Nanobody mutations against a sponge death domain protein

A methionine stands out at this site, sitting on a helix two positions ahead of a loop aspartate and alongside an acidic helical stretch. The target is a death domain-containing protein from the sponge Amphimedon queenslandica, and the binder is a 113-residue nanobody. All structures and binding effects here are computed, and nothing has been measured.

Target: MESHLDSRPSLAELMREVCLTAEWHHIGVMLDLDPDKLNAIHHSTTSVSDKTSDMYKLWLDSKPQATRRQLVEVLESMDLNRKALDYKKYLKGKITSFA

Starting nanobody: DVQLVESGGGLVQPGGSLRLSCAASESTFHRHNMAWYRQGPGEQRELVAVISLGGNALYADSVKGRFTISRDNAKNMVYLLMSNLRPEDTAVYYCNRISGGPWGQGTQVTVSS

The predicted pose of the binder on its target:
């Protein structure tokens, strides 16, 4: 469990397992992403799904040390505890199914 | 593990101010979101404020505009500047990393006329 949390997620995993709606922008802020680039994402697309994908891409591209733990902590910091719990359950299930 | 030492609490009049400090002694402070929590008499511990590694903060609605969280990553310190204190802010205040493990002893804040 802990080693999976300290590993880098893929974009596909994030879009499948951590689906965002109105929260994407503030999550980007709490991941310490560049505010100007977040604003550009806000204005450059029309769907929340596209904006979420662009924010995750920005995170993964600009933060070489990005980890699943960082996202879990941001979710918990924003009182999005159900999403954090569901993501942690998904990661635990990966370990269990590996056996 | 994180060793956490809270300080700066005390007795203060309504409308007063206090600055709480939290010392953490390990590198996990530097890579985690840090938070202040509080626990009033007979209540569950509640999140008061959180600060990201890069200094972005969130606050509980009950303290917005009155409390300011900050961090000094070079010293592994987190601070809570509390202004315009009210009797309902009376609690033991704790710091920890978000989703953290063992708690420190906390620091008592008492706001009374």
């Amino acid at each position: 469990m802990e080693s999976h949390l300290d590993s880098r997620p893929s974009l596909a995993e994030l879009m499948r397992e951590v689906c965002l709606t109105a929260e994407w922008h503030h999550i980007g802020v709490m991941l310490d992403l560049d505010p100007d680039k977040l604003n550009a994402i806000h204005h450059s697309t029309t769907s929340v799904s596209d904006k979420t994908s662009d924010m995750y891409k920005l995170w993964l591209d600009s933060k070489p040390q990005a980890t699943r733990r960082q996202l879990v902590e941001v979710l918990e910091s924003m009182d999005l505890n159900r999403k954090a719990l569901d993501y942690k359950k998904y990661l635990k299930g990966k370990i269990t199914s590996f056996a | 593990d994180v060793q956490l030492v809270e300080s700066g609490g005390g007795l203060v009049q309504p409308g007063g101010s206090l600055r709480l400090s939290c010392a953490a002694s390990e590198s996990t402070f530097h890579r985690h979101n840090m938070a202040w929590y509080r626990q009033g008499p007979g209540e569950q511990r509640e999140l008061v404020a959180v600060i990201s590694l890069g200094g972005n903060a969130l606050y509980a609605d009950s303290v917005k505009g009155r409390f300011t969280i900050s961090r000094d990553n070079a010293k592994n310190m987190v601070y809570l500047l509390m202004s315009n204190l009210r009797p309902e802010d009376t609690a033991v205040y704790y710091c920890n990393r978000i989703s953290g493990g063992p708690w420190g002893q906390g620091t008592q804040v008492t706001v009374s006329s």

Numbering runs sequentially along each chain, with no antibody scheme. At the start, the binder's CDR2 meets target V29, M30 (that methionine), D32, S77 and M78, while CDR1 and CDR3 cover target E73, E76 and S77. Each round mutates the parent, meaning the best design so far.

Round 1. A57T with L58Y, both in CDR2, scores far below the parent. Binder A57 has no steady contact, whereas L58 rests against target M30 and M78, a natural match of hydrophobic side chains. The variant has no reliable pose, so either the branched threonine or the bulkier tyrosine could be responsible.

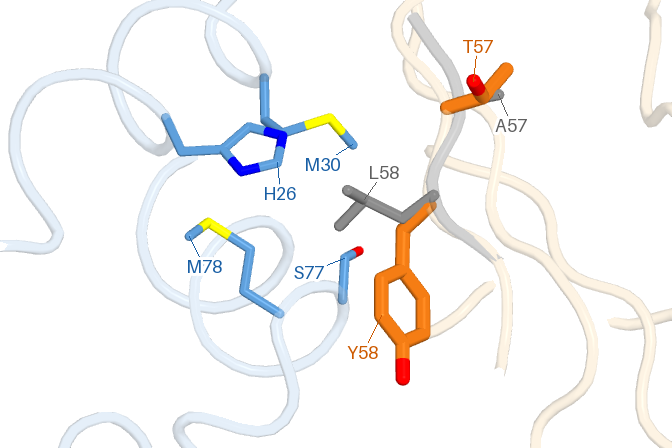
L58Y and A57T laid onto the parent's pose near target H26, M30, S77 and M78, with old side chains gray, new ones orange and target residues blue. The close-ups each come from a single predicted structure, whose polar contacts are dashed; the description keeps to bonds found in a majority of the models.

Round 2. L53Q and N56G in CDR2 give a poorer predicted binder. Position 53 only grazes target D32 either way. Binder N56 lies against target V29 and hydrogen bonds to its backbone and to D32, while glycine keeps just a backbone bond to D32. Losing the amide is the likelier cost.

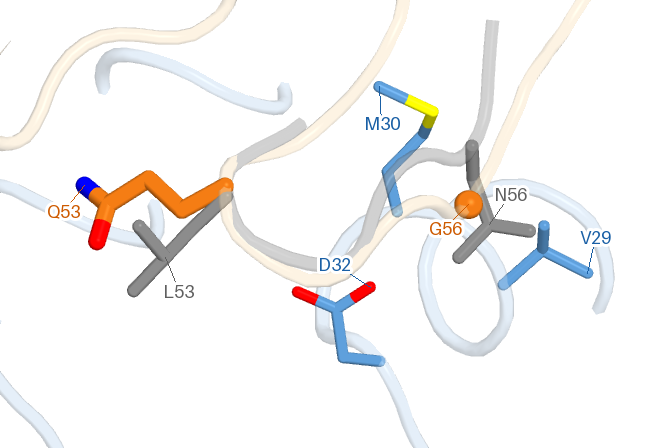
N56G and L53Q beside target V29, M30 and D32.

Round 3. The CDR2 pair L53S and L58V is expected to reduce affinity sharply, and no convincing complex emerges. Binder L53 has little contact to lose. Valine is shorter than L58 and may fall short of target M30 and M78, though the two mutations cannot be separated.

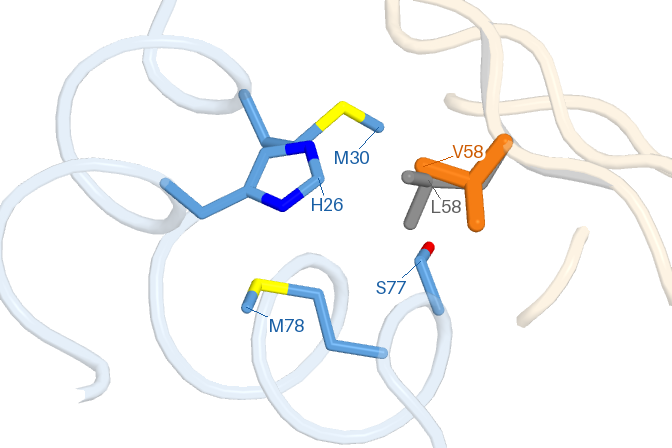
L58V overlaid on the parent's pose, with target H26, M30, S77 and M78.

Round 4. N33H in CDR1 plus S99R in CDR3 scores below the parent. The histidine keeps a backbone bond to target E73 and leans on E73 and V74, but gives up the asparagine's hydrogen bond to target S77. The arginine replaces a hydrogen bond to target E76 with a salt bridge, yet also approaches target K88, where repulsion may offset the gain.

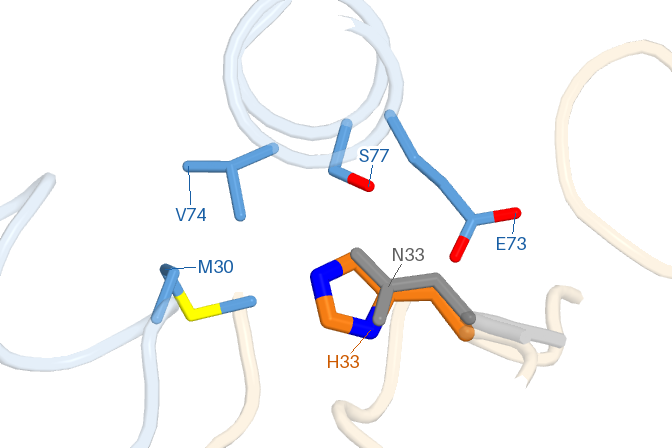
N33H among target M30, E73, V74 and S77.

Round 5. With S52N in CDR2 and I98K in CDR3, the design is a much poorer predicted binder and lacks a dependable pose. Binder S52 tucks against target M30 and hydrogen bonds to D32, while I98 lies across target E73, E76 and S77. Lysine looks attractive near glutamates, but it may pack poorly, or asparagine may crowd the serine's spot.

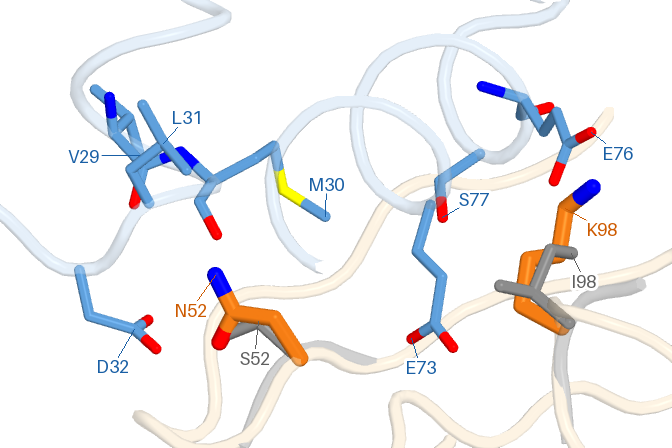
I98K and S52N placed on the parent's pose, near target M30, D32, E73, E76 and S77.

Round 6. G55R and N56F together are expected to reduce affinity greatly. In the parent's CDR2, G55 hardly meets target D32, and N56 bonds to both D32 and the V29 backbone. The variant cannot be placed with confidence. Phenylalanine cannot make those side-chain bonds, and replacing glycine may also strain the turn.

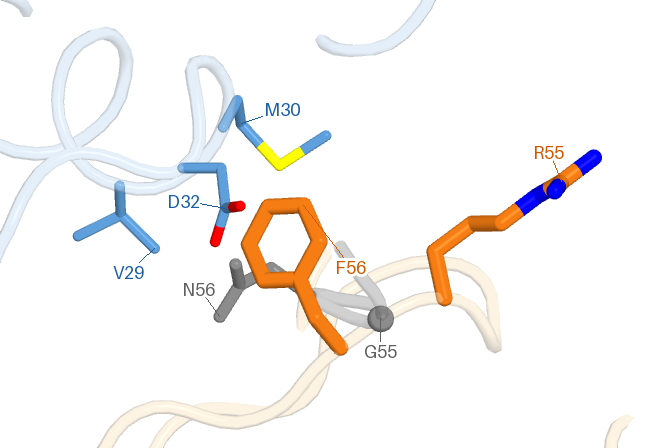
N56F and G55R with target V29, M30 and D32.

Round 7. G55A and L58S, again in CDR2, score well below the parent, with no trustworthy pose. Alanine restricts a flexible position that merely brushes target D32. Serine takes away the leucine's hydrophobic bulk beside target M30 and M78. Either could matter.

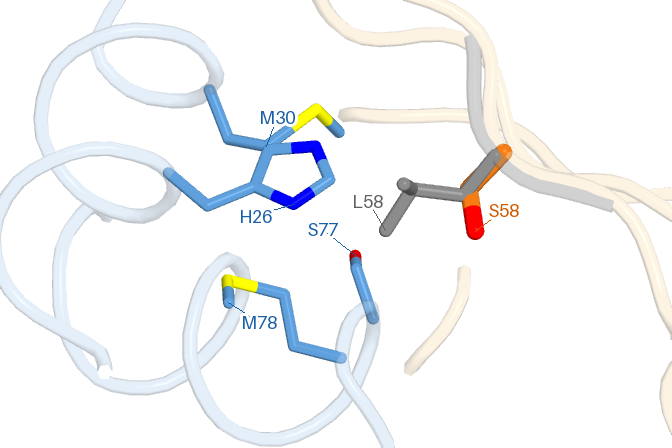
L58S superimposed on the parent's pose by target H26, M30, S77 and M78.

Round 8. N33I in CDR1 with L58Y in CDR2 makes a better predicted binder and becomes the parent. Isoleucine loses the hydrogen bond to target S77, keeps the backbone bond to E73 and settles against E73 and V74. The tyrosine contacts target H26 in place of the two methionines. Binder R97 also no longer sits close to the like-charged target R69. Since L58Y appeared in round 1 too, its effect evidently depends on the mutation beside it.

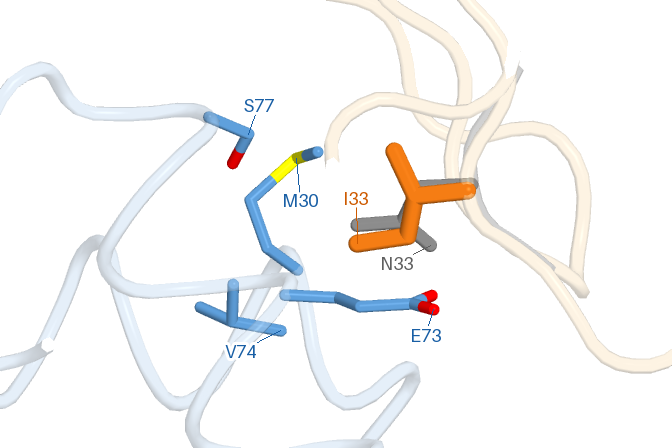
N33I surrounded by target M30, E73, V74 and S77.

Round 9. R31N in CDR1 and L53F in CDR2 score far below the new parent. Both positions are peripheral before and after, with 31 skimming target E73 and 53 skimming target D32. Binder Y58 even gains a hydrogen bond to target H26. The contacts do not explain this drop.

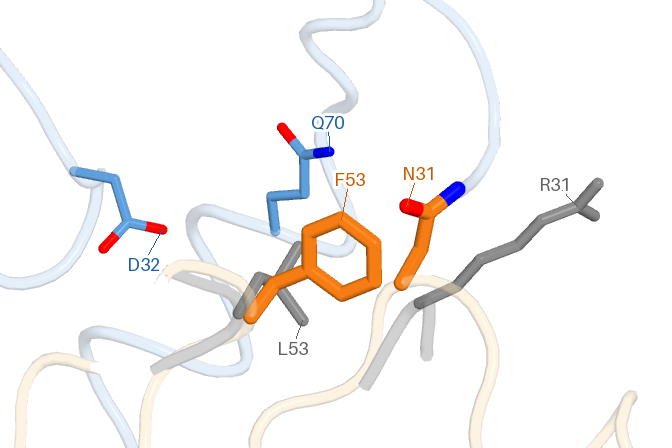
L53F and R31N with target D32 and Q70.

Round 10. Combining V50M in CDR2 with I98V in CDR3 gives a far poorer predicted binder, with no settled pose. Binder V50 and I98 both press on target S77, and I98 also touches E73 and E76. Methionine may be too long for this spot, and valine may fit the helix less well.

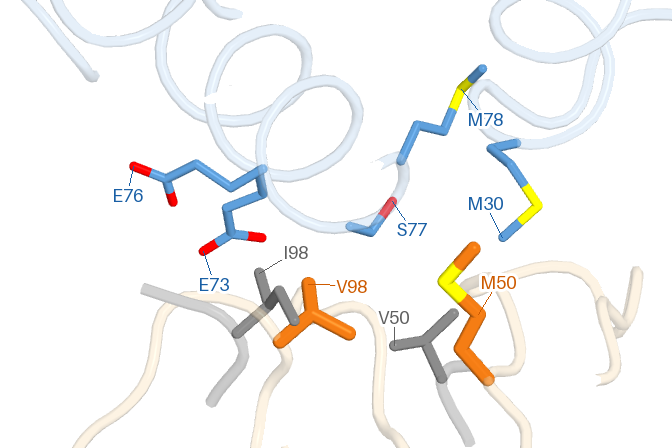
I98V and V50M near target M30, E73, E76, S77 and M78.

Round 11. S52K and N56R in CDR2 are expected to reduce affinity severely. The parent's S52 and N56 both hydrogen bond to target D32 while lying against M30 and V29, respectively. Positive charges might seem ideal for an aspartate, but the variant finds no credible pose, suggesting that short, well-placed donors count for more.

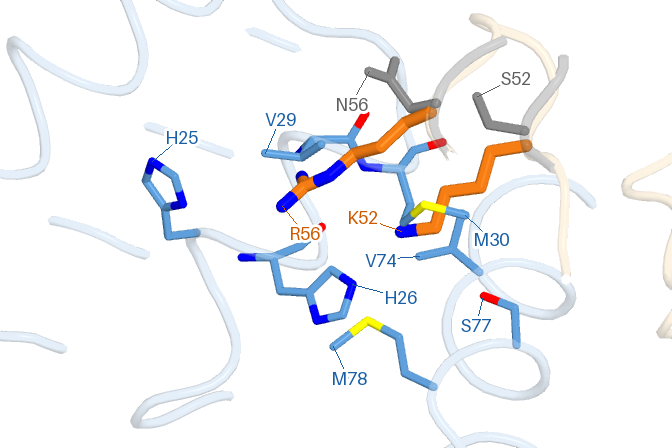
S52K and N56R laid onto the parent's pose, with target residues including H26, V29 and M30.

Round 12. H32K in CDR1 with I98R in CDR3 scores far beneath the parent. Binder H32 packs against target E73 and hydrogen bonds to it, whereas lysine holds no stable contact. The arginine stays on target S77, bonds to its backbone and forms a salt bridge with D79, but leaves E73 and E76. Binder I33 also slips off E73, so the salt bridge apparently cannot repay the lost grip on that glutamate.

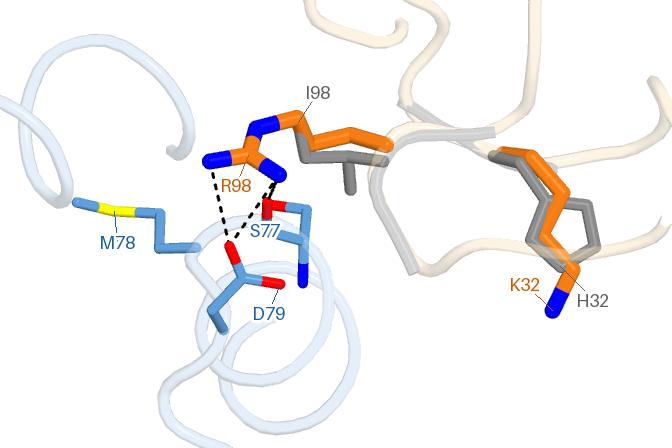
I98R and H32K with target S77, M78 and D79, the parent laid onto the new pose.

Round 13. S52R and Y58L in CDR2 yield a much poorer predicted binder whose placement is uncertain. The serine's contacts with target M30 and D32 are at stake, as is the tyrosine's with H26. Leucine at 58 supports a pose in the starting design, so suspicion falls more on the large arginine.

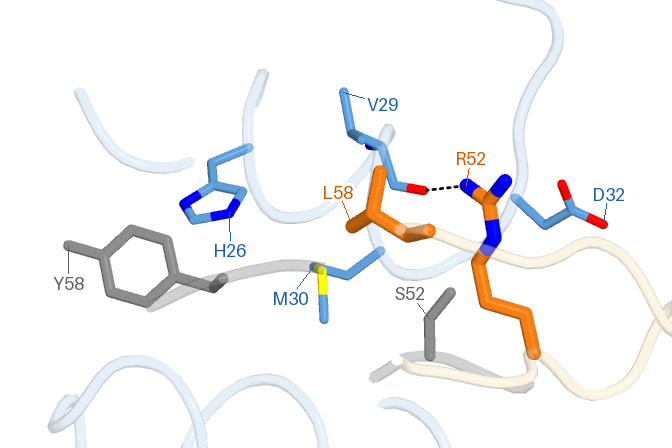
S52R and Y58L beside target H26, V29, M30 and D32.

Round 14. S52N in CDR2, this time with S99D in CDR3, is expected to reduce affinity by a wide margin. No reliable complex forms. Binder S99 hydrogen bonds to target E76, which would probably repel an aspartate, and asparagine again enlarges the small residue next to target M30 and D32.

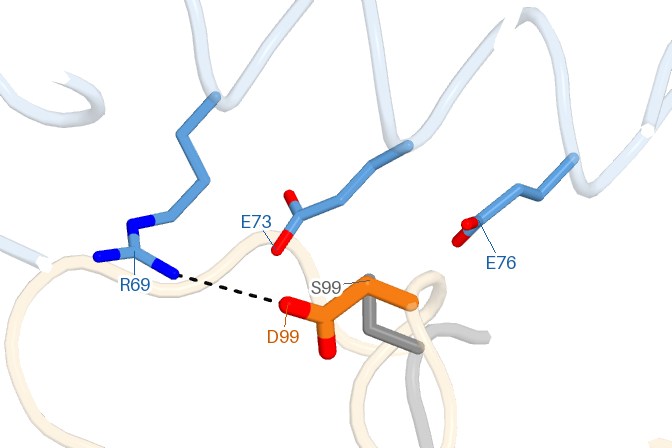
S99D near target R69, E73 and E76.

Round 15. H32Y in CDR1 and V50Q in CDR2 score far below the parent and leave the pose unresolved. Tyrosine may not reproduce the histidine's hydrogen bond to target E73. Glutamine, like methionine earlier, puts a longer side chain where valine meets target S77.

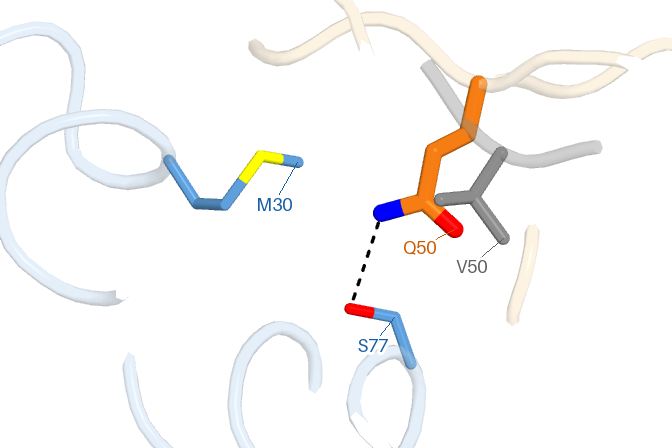
V50Q next to target M30 and S77.

Round 16. V50T in CDR2 with I98P in CDR3 is expected to enhance affinity, and both are carried forward. Threonine, about the size of valine, stays against target S77 and adds a hydrogen bond to its backbone. Proline keeps contact with target E76 and S77, leaves E73, and may stiffen the loop. Binder I33 loses its backbone bond to E73, but binder L47 now reaches target D79, A57 bonds through its backbone to target H26, and Y58 bonds to the target M78 backbone. The whole interface seems to reseat, so neither mutation gets sole credit.

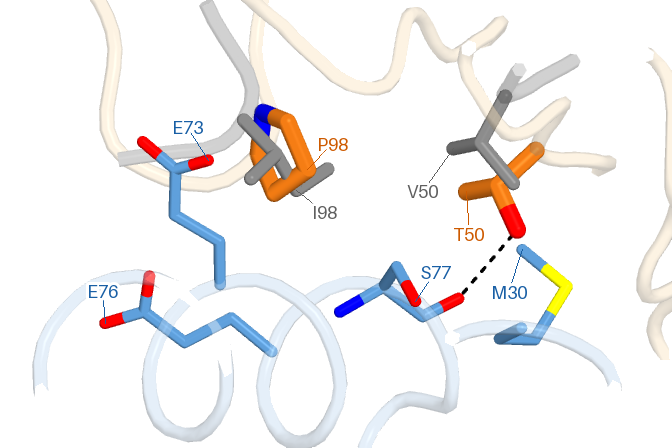
I98P and V50T with target M30, E73, E76 and S77.

Round 17. N56F in CDR2 and the CDR3 reversion P98I make a poorer predicted binder. Phenylalanine still lies on target V29 but forfeits the bonds to its backbone and to D32. Isoleucine touches target E73 instead of E76, and binder Y58 comes off target H26. As in round 2, the missing amide is a plausible cost.

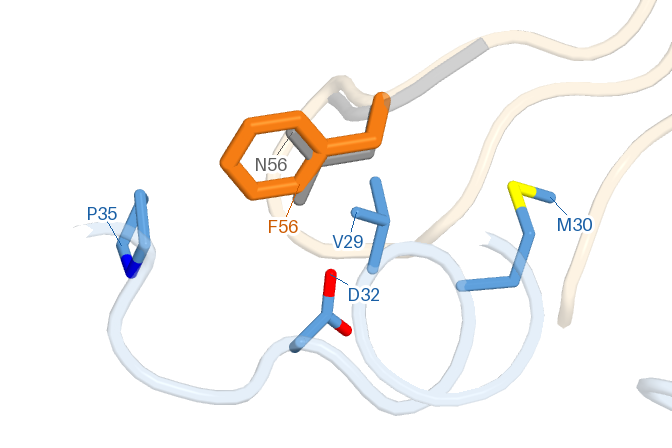
N56F by target V29, M30, D32 and P35.

Round 18. L53I and A57R in CDR2 score about level with the parent, which stays. Position 53 still only grazes target D32. Position 57 bonds to target H26 through its backbone, which arginine does just as alanine does, so the longer side chain appears to add nothing.

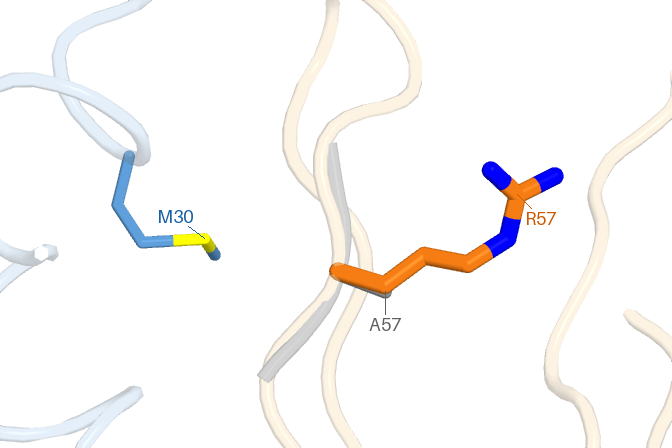
A57R shown with target M30.

Round 19. S99N and G100S in CDR3 score above the parent and are kept. Binder S99 by now scarcely reaches target E76, and the larger, neutral asparagine packs against it. Position 100 has no steady contact as either residue, so any contribution from it is probably indirect.

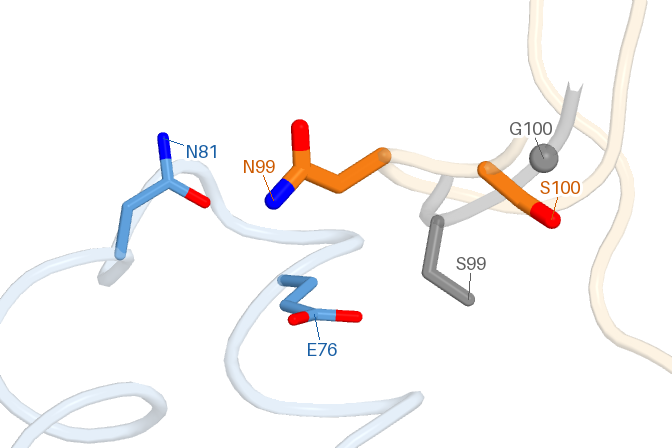
S99N and G100S near target E76 and N81.

The round 19 design is the overall best, carrying N33I, V50T, L58Y, I98P, S99N and G100S. It is a far better predicted binder than the start, and its modelled interface is confident.

Final nanobody: DVQLVESGGGLVQPGGSLRLSCAASESTFHRHIMAWYRQGPGEQRELVATISLGGNAYYADSVKGRFTISRDNAKNMVYLLMSNLRPEDTAVYYCNRPNSGPWGQGTQVTVSS

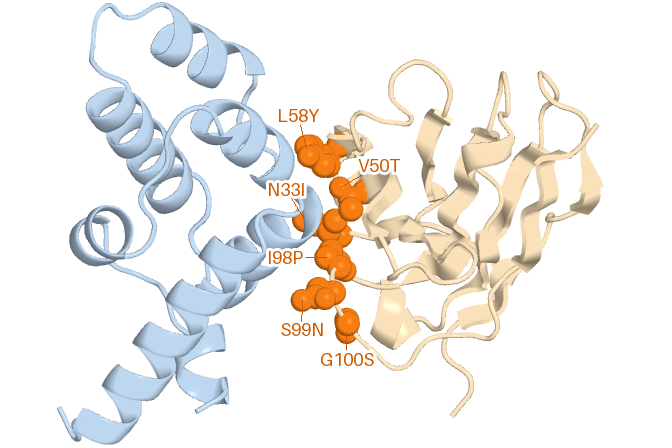
The final complex, target pale blue and binder pale orange, with side chains that differ from the start as orange spheres.

So what does this target want? Because the mutations come in pairs, each preference is an inference. Around target V29, M30 and D32, the predictions favor short hydrogen-bonding side chains, namely binder S52 and N56, with the G54 backbone also bonding to D32. They favor hydrophobic bulk beside the methionines: in the final model, binder I33 packs against target M30, E73, V74 and S77, and Y58 spans target H26, M30 and M78, with framework L47 on target M78 and D79.

Along the acidic helix, they favor histidine at binder 32 for target E73, a compact threonine at 50 for the S77 backbone, proline at 98 and a neutral amide at 99 for E76. They disfavor enlarging 52, lengthening 50, shrinking 58, replacing G55 or N56, and placing an acid at 99. Despite the site's many acidic residues, no variant adding lysine or arginine scores above its parent, so the predictions favor close fit and neutral hydrogen bonds over added positive charge.